Side-chain swaps in an antibody Fv against a DUF4177 protein

The surface covered by the starting antibody is a largely hydrophobic loop and the strand that follows it, with charged residues at the edges. It belongs to a DUF4177 domain-containing protein from Alteromonadales, shown here as what may be a single domain. Every structure, and every gain, loss or lack of change described below, is a computational estimate and not a measurement.

Target sequence: MSKKIWNVKFIAGNPEIFTAVKIADKSPFTRAAANEAFENLASKGWRVWVEHVDTGERIAESSAEKQYSTQ

Starting heavy and light variable domains: VH: QVQLVESGGGVVQPGRSLRLSCAASGFTISDYNMHWVRQTPDRGLEWVAIIMYDGDEKFYADSVKGRFTISRDNYKNTLYLQMNSLRAEDTAVYFCARTSGKRKKNRGFEYWGQGTLVTVSS VL: DIQMTQSPSTLSASVGDRVTITCRASQSVRSYLAWYQQKPGKAPKLLIYKASSLHTGVPSRFSGSGSGTEFTLTISGLQPDDFVTYYCLQRLILYTFGQGTKVEIK

Predicted starting complex, target first:
């Protein structure tokens, strides 16, 4: 019933060097788990979104644009 | 003098594999982010892959993920592209290229090789 | 994914002309845009980085402008060697080239 068909993706890196799209650990998720992972990353200020694994349909996207991973 | 020289191109059948090499001179390859970029007459330039100087992290274009592997041999100062499960749409001239590395900002691809032709055809 | 749309695809001009090539991004790339020149059978050559900075050794007749989603390359006083192909590159998130603009002699 609850299919794992949602990737949670975010932008990571330093724009002065290299920036890439990364996929949250344990992707793909069910819809509910994707929303939880999305809210966790969005609350930390990441530019993050949820998209369908096959179609790329986006069902959530944060407006945060200022922060990238500082790993 | 920075120089990049690609080799290993050729004609191969779909589904087969090929390994490209890029010999670097005039700099230490492990100090820089190194790339493969390919070009066709109808699709133009397409970035393919990067290997990062810090920790060897690698990123790929979606069109090649799971099929291509970028790597380097620091002793030989050489970059590689292992291309598996080749398709007709992989036919292109393949360039290796360097961006800025440690303590240098990325200005884009400042140095390129001459390219090597890969043709994937029945 | 960031899409880059370059226009025109082909541009006819004469030696001495001033020409403008436009590149449009599907989302903001801020100023992380470069311009390349490519002669037939050769690798691309960097002209402009960070939207408007002239790369070392590039003649001052080349200039770049723009930020966000719309960028231009201007060549003031076309020379015979300039009748070649030009590409833009975004490098904010991964790398995406424009489709290219061929500048041809009229």
């Amino acid at each position: 019933m609850s299919k794992k068909i949602w990737n949670v993706k975010f932008i990571a890196g330093n724009p002065e060097i290299f920036t890439a799209v990364k996929i949250a650990d344990k992707s793909p998720f069910t819809r509910a788990a994707a929303n939880e992972a999305f809210e966790n990353l969005a609350s930390k200020g990441w530019r993050v979104w949820v998209e369908h694994v096959d179609t790329g349909e986006r069902i959530a996207e944060s407006s945060a644009e200022k922060q990238y991973s500082t790993q | 003098q920075v120089q990049l020289v690609e080799s290993g191109g050729g004609v191969v059948q779909p589904g087969r594999s090929l390994r490209l090499s890029c010999a670097a001179s005039g700099f230490t390859i492990s100090d820089y982010n190194m790339h493969w970029v390919r070009q066709t007459p109808d699709r133009g330039l397409e970035w393919v892959a990067i290997i990062m100087y810090d920790g060897d992290e690698k990123f790929y274009a979606d069109s090649v993920k799971g099929r291509f592997t970028i790597s380097r041999d620091n002793y030989k100062n050489t970059l590689y592209l292992q291309m598996n499960s080749l398709r007709a749409e992989d036919t292109a001239v393949y360039f290796c290229a360097r961006t800025s590395g440690k303590r240098k900002k990325n200005r884009g691809f400042e140095y390129w090789g001459q390219g090597t032709l890969v043709t994937v055809s029945s | 994914d960031i899409q880059m749309t370059q226009s025109p695809s082909t541009l006819s001009a004469s030696v001495g002309d001033r020409v403008t090539i436009t590149c449009r991004a599907s989302q903001s790339v801020r100023s992380y845009l470069a311009w390349y020149q490519q002669k037939p059978g050769k690798a691309p050559k960097l002209l402009i980085y960070k939207a408007s900075s002239l790369h070392t050794g590039v003649p001052s007749r080349f200039s770049g402008s723009g930020s966000g989603t719309e960028f231009t390359l201007t060549i003031s006083g076309l020379q015979p060697d300039d009748f070649v192909t030009y590409y833009c590159l975004q490098r904010l998130i991964l790398y995406t080239f424009g489709q290219g603009t061929k500048v041809e002699i009229k």

Numbering runs sequentially along each chain. At the start, target Phe18 lies against heavy Ile50, Met52 and Phe59 and light Leu94 and Tyr95. Heavy Asn106 hydrogen-bonds to the backbone of target Glu16 and Ile17, and light Leu94 pairs backbones with target Thr19. Salt bridges join heavy Glu57 to target Lys22 and light Lys50 to target Glu16. Each step is compared with the baseline, the best design up to that point.

Step 1 is light R30K/I93F, and predicted affinity decreases sharply. In the baseline, light Arg30 in CDR-L1 only grazes target Pro15 and Tyr68, while light Ile93 in CDR-L3 rests on target Ile11. The variant has no reliable pose. A phenyl ring may be too bulky at light 93, but the two swaps cannot be separated, and neither is kept.

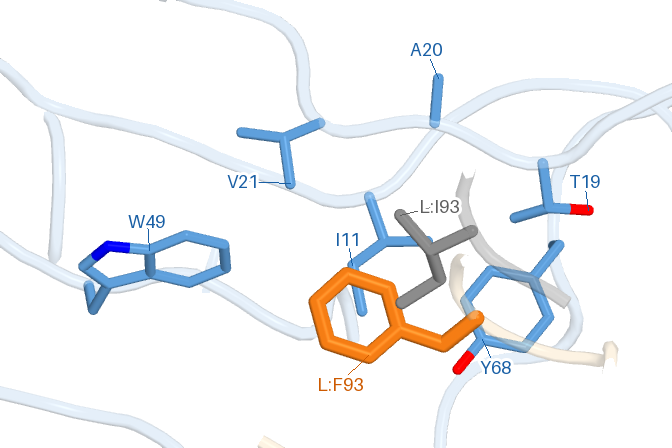
Light I93F near target Ile11, Thr19, Ala20 and Val21, with the old side chain gray, the new one orange and target residues blue. Here and below, any dashes link polar atoms that lie close in one sampled model; the text goes by what most predictions agree on, which may be fewer bonds.

Step 2, heavy N33M, improves predicted binding. The short, polar asparagine in CDR-H1 hardly reaches target Ile17, whereas methionine packs against it. A longer, flexible, nonpolar side chain is a natural partner for isoleucine, which probably explains the gain. Heavy Met33 joins the baseline.

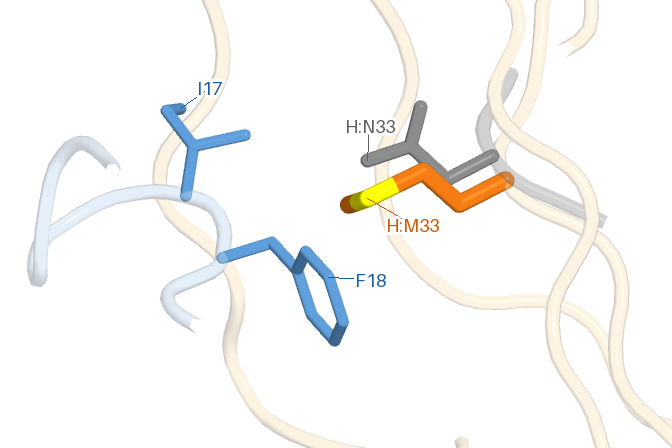
Heavy N33M beside target Ile17 and Phe18.

With light I93L in step 3, predicted binding is essentially unchanged. Light Ile93 lies against target Ile11 and Ala20, and leucine keeps these contacts while also reaching Val21. The isomers have similar size and hydrophobicity and seem interchangeable here. Isoleucine stays.

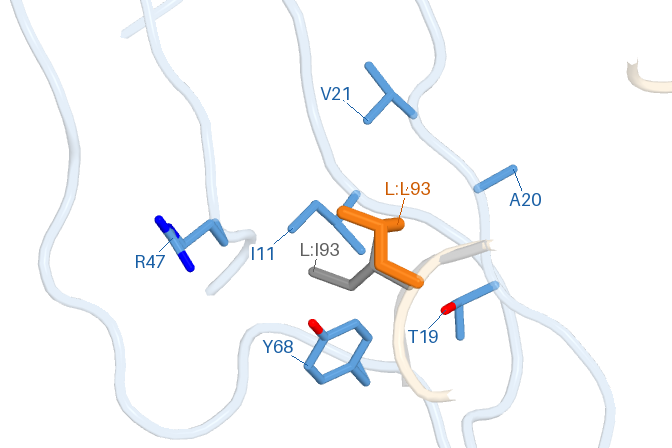
Light I93L with target Ile11, Thr19, Ala20 and Val21.

Step 4 makes light Y95K in CDR-L3, and predicted affinity decreases. Lysine still touches target Phe18, but offers a charged, flexible chain in place of an aromatic ring. Heavy Asn106 also loses its backbone pairing with target Glu16 and its packing on Ile17, although light Arg91 gains a hydrogen bond to the Glu16 backbone. The tyrosine may help seat the whole target loop, and it is retained.

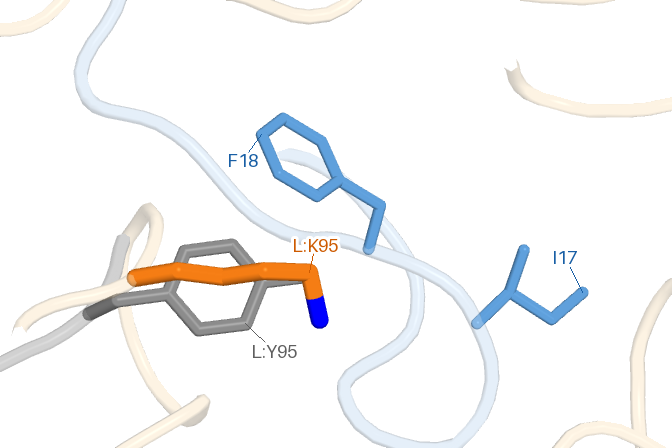
Light Y95K next to target Ile17 and Phe18.

Light L94F, in step 5, increases predicted affinity. Leucine at this CDR-L3 position covers target Phe18 and Ala20. Phenylalanine covers both, extends to target Val21 and preserves the backbone hydrogen bond with Thr19. The larger ring appears to bury more of this hydrophobic stretch without disturbing the backbone pairing. The swap is carried forward.

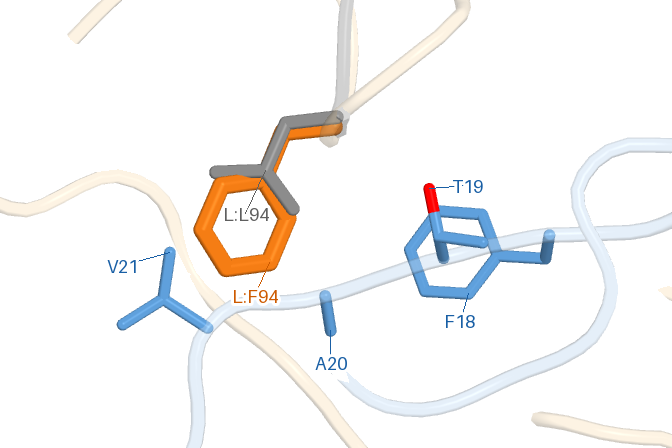
Light L94F along target Phe18, Thr19, Ala20 and Val21.

Step 6 tries light S53N and leaves predicted binding about where it was. Neither serine nor asparagine at this CDR-L2 position makes lasting contact with the target, so little effect is to be expected. The baseline keeps serine.

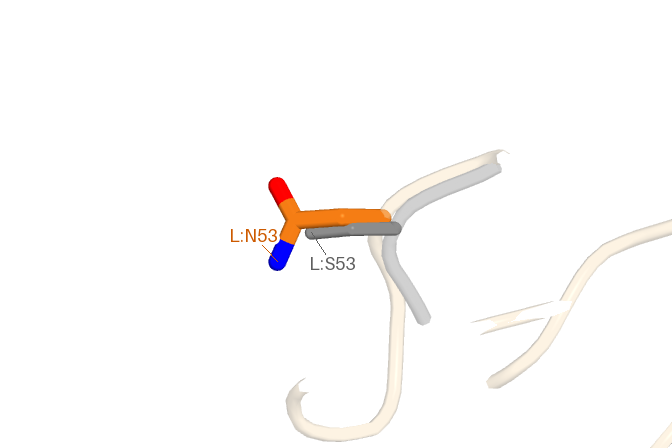
Light S53N, with no target residue close enough to be drawn.

In step 7, light R30Y greatly reduces predicted binding. Light Arg30 lies against target Tyr68 in the current baseline, but with tyrosine the complex has no trustworthy pose. A rigid ring may not fit where the flexible arginine does in this arrangement, though there are no new contacts to confirm that. The swap is dropped.

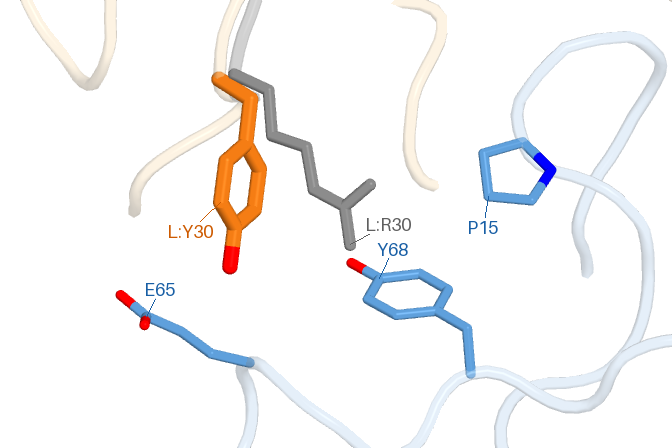
Light R30Y laid onto the earlier design's pose, near target Pro15, Glu65 and Tyr68.

Step 8 combines heavy K105N/light R30Y, and predicted affinity again decreases steeply. Beforehand, heavy Lys105 in CDR-H3 just brushes target Glu16 and light Arg30 contacts target Tyr68. Afterwards the pose is too uncertain to read. Light R30Y alone gives a similar loss, so this step says little about the heavy swap. The baseline stands.

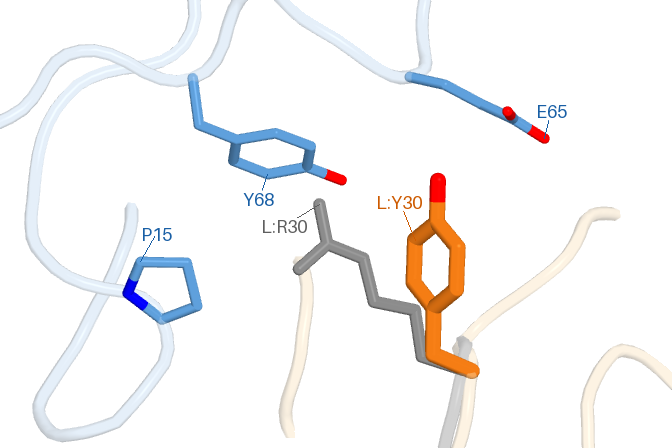
Light R30Y overlaid on the earlier design's pose, with target Pro15, Glu65 and Tyr68.

For heavy F59I/light F94N in step 9, predicted binding is reduced. In CDR-H2, heavy Ile59 keeps target Phe18 and Ala20 but loses the ring's contact with Lys22. Light Asn94 retains target Ala20 and the Thr19 backbone bond, gives up Phe18, and trades packing on Val21 for a hydrogen bond to its backbone. Light Leu92 loses its bond to target Thr19, while heavy Trp47 picks up target Phe18 and light Ile93 picks up target Ala20. The new contacts apparently do not make up for the lost aromatic surface, though the share of each swap is unknown. Both phenylalanines remain.

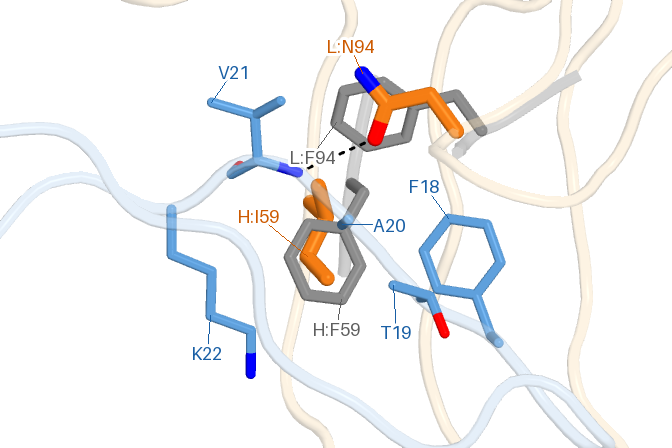
Heavy F59I/light F94N around target Phe18, Ala20, Val21 and Lys22.

Step 10 is light V29I, with no appreciable change in predicted affinity. Neither side chain at this CDR-L1 position holds a steady contact with the target, and the extra carbon seems simply tolerated. Valine stays.

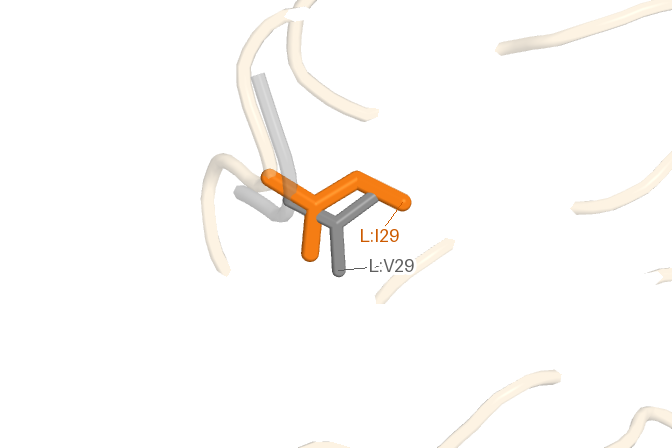
Light V29I, with no target residue near enough to show.

Step 11 pairs light R30Y/I93G, and predicted affinity increases. Where light Arg30 lay against target Tyr68 alone, Tyr30 packs on target Arg47, Glu65 and Tyr68 and hydrogen-bonds to the backbone of Ser63. Light Gly93 gives up the packing on target Ile11 and only skims Ile11, Thr19 and Val21.

The wider interface shifts too. The backbone of light Ser26 bonds to target Arg58, light Gln27 meets target Trp49, and light Tyr32 loses its packing on target Glu16 and gains Tyr68. Heavy Glu57 and Phe59 both let go of target Lys22. Since R30Y alone gives a large predicted loss on the same baseline, the glycine is what makes the tyrosine workable, perhaps by providing room or flexibility for the light chain to settle differently. Glycine is not tested alone, and the pair enters the baseline together.

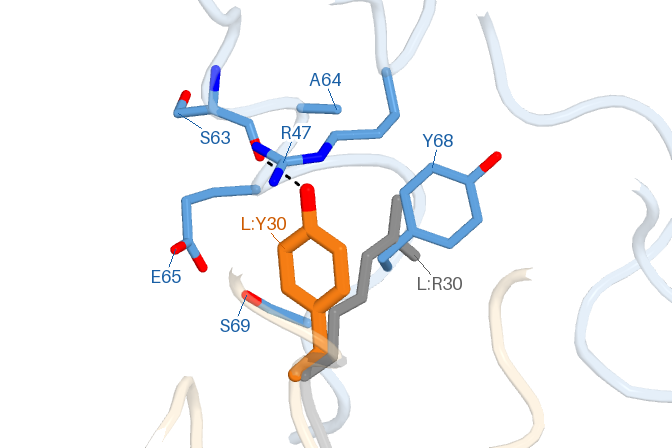
Light R30Y, with the old binder laid onto the new pose, among target Arg47, Ser63, Glu65 and Tyr68.

Light Y30F follows in step 12 and reduces predicted binding. Phenylalanine stays on target Glu65 and Tyr68 and adds Ala64, but loses Arg47 and the hydrogen bond to the Ser63 backbone. Only the hydroxyl has been removed, which suggests that it anchors the ring in place. Light Tyr30 is kept.

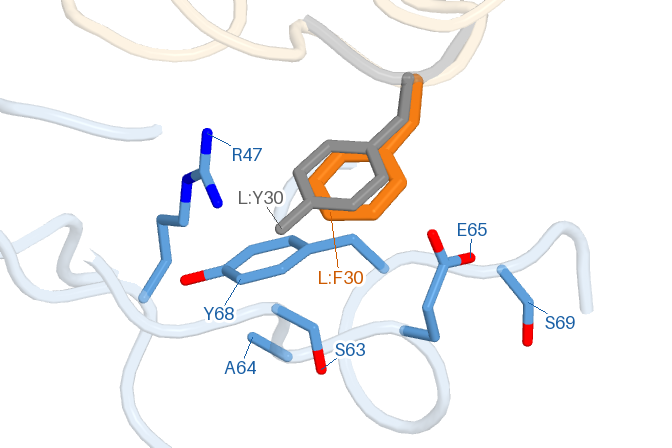
Light Y30F among target Arg47, Ser63, Ala64, Glu65 and Tyr68.

Step 13, light Y32R, brings a large decrease in predicted affinity. This CDR-L1 tyrosine spans target Pro15 and Tyr68. Arginine keeps Pro15 and hydrogen-bonds to target Thr19, but leaves Tyr68. Light Tyr30 and Leu92 also come off target Tyr68, although Tyr30 gains a bond to the target Ala64 backbone. The ring at light 32 seems to organize the packing around this target tyrosine, and the new polar contacts look like a poor substitute. The swap is discarded.

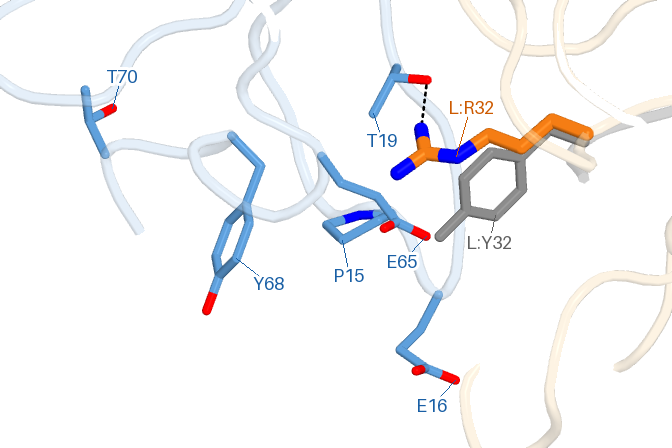
Light Y32R with target Pro15, Glu16, Thr19 and Tyr68.

With heavy M52Y/light Y30I in step 14, predicted binding is strongly reduced. Heavy Tyr52 in CDR-H2 contacts target Phe18 just as methionine does. Light Ile30 keeps target Glu65 and Tyr68 but loses Arg47 and the Ser63 bond, and light Tyr32 slips off target Tyr68. The visible losses are on the light side and echo step 12, but a cost from the heavy swap cannot be excluded. Neither is adopted.

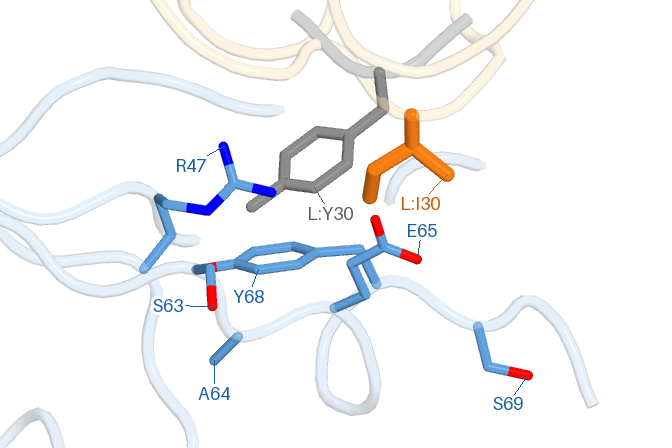
Light Y30I near target Arg47, Ser63, Glu65 and Tyr68.

In step 15, light Y32L/F94L decreases predicted affinity. Light Leu32 loses target Tyr68 and only grazes Pro15 and Thr19. Light Leu94 keeps target Phe18, Ala20 and the Thr19 backbone bond but falls short of Val21, reversing step 5. Light Ser26 also loses its bond to target Arg58. Both smaller side chains plausibly contribute to the loss, and both rings stay.

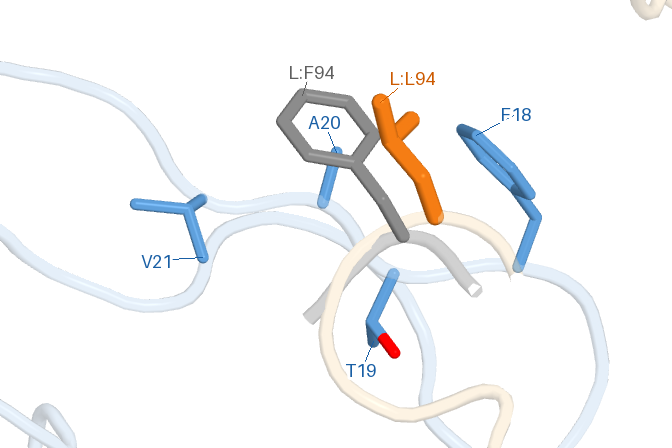
Light F94L along target Phe18, Thr19, Ala20 and Val21.

Step 16 takes heavy K105N by itself, and predicted binding is practically unchanged. The lysine's packing on target Glu16 gives way to a backbone-to-backbone hydrogen bond with the same residue, and heavy Tyr53 gains contact with target Ile17. The exchange seems about even, suggesting that the positive charge is dispensable. The baseline keeps lysine.

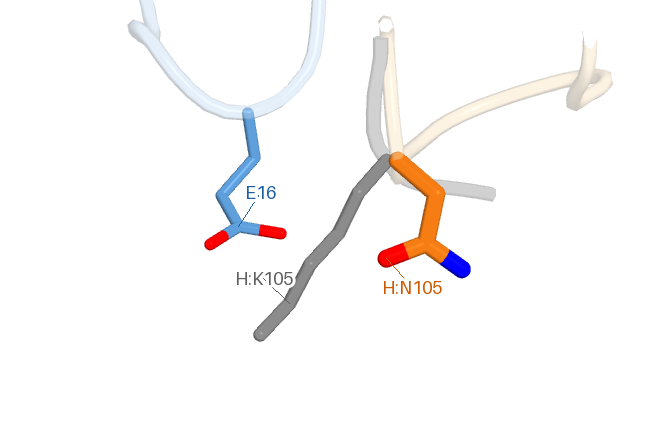
Heavy K105N beside target Glu16.

The best design overall is the one from step 11, carrying heavy N33M and light R30Y/I93G/L94F. Its predicted binding is greatly improved over the start, and its interface is modelled with confidence.

Final heavy and light variable domains: VH: QVQLVESGGGVVQPGRSLRLSCAASGFTISDYMMHWVRQTPDRGLEWVAIIMYDGDEKFYADSVKGRFTISRDNYKNTLYLQMNSLRAEDTAVYFCARTSGKRKKNRGFEYWGQGTLVTVSS VL: DIQMTQSPSTLSASVGDRVTITCRASQSVYSYLAWYQQKPGKAPKLLIYKASSLHTGVPSRFSGSGSGTEFTLTISGLQPDDFVTYYCLQRLGFYTFGQGTKVEIK

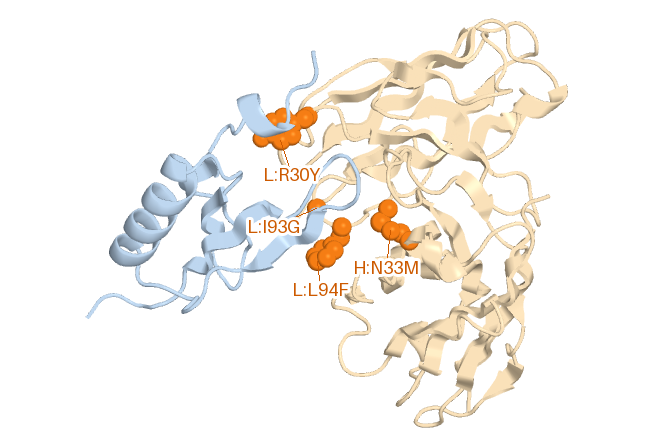
The whole final complex, with the target pale blue, the binder pale orange and side chains that differ from the start as orange spheres.

The predictions favor a binder that covers the target's hydrophobic stretch from Ile17 to Val21. That means a long nonpolar side chain at heavy 33 for target Ile17, and phenylalanine at light 94 for target Phe18, Ala20 and Val21. Light Tyr95 and heavy Ile50, Met52 and Phe59 complete the packing around target Phe18, while hydrogen bonds from heavy Asn106 and light Arg91, Leu92 and Phe94 hold the target from Pro15 to Thr19.

Around target Tyr68, the predictions favor an aromatic ring at light 32 and a tyrosine at light 30 whose hydroxyl can reach the target Ser63 backbone, provided it comes with glycine at light 93. Conservative swaps at light 29 and 53, or asparagine at heavy 105, make little predicted difference. The changes they disfavor are a positive charge in place of light Tyr32 or Tyr95, smaller side chains at light 94, loss of the hydroxyl at light 30, and tyrosine there while light 93 is still isoleucine.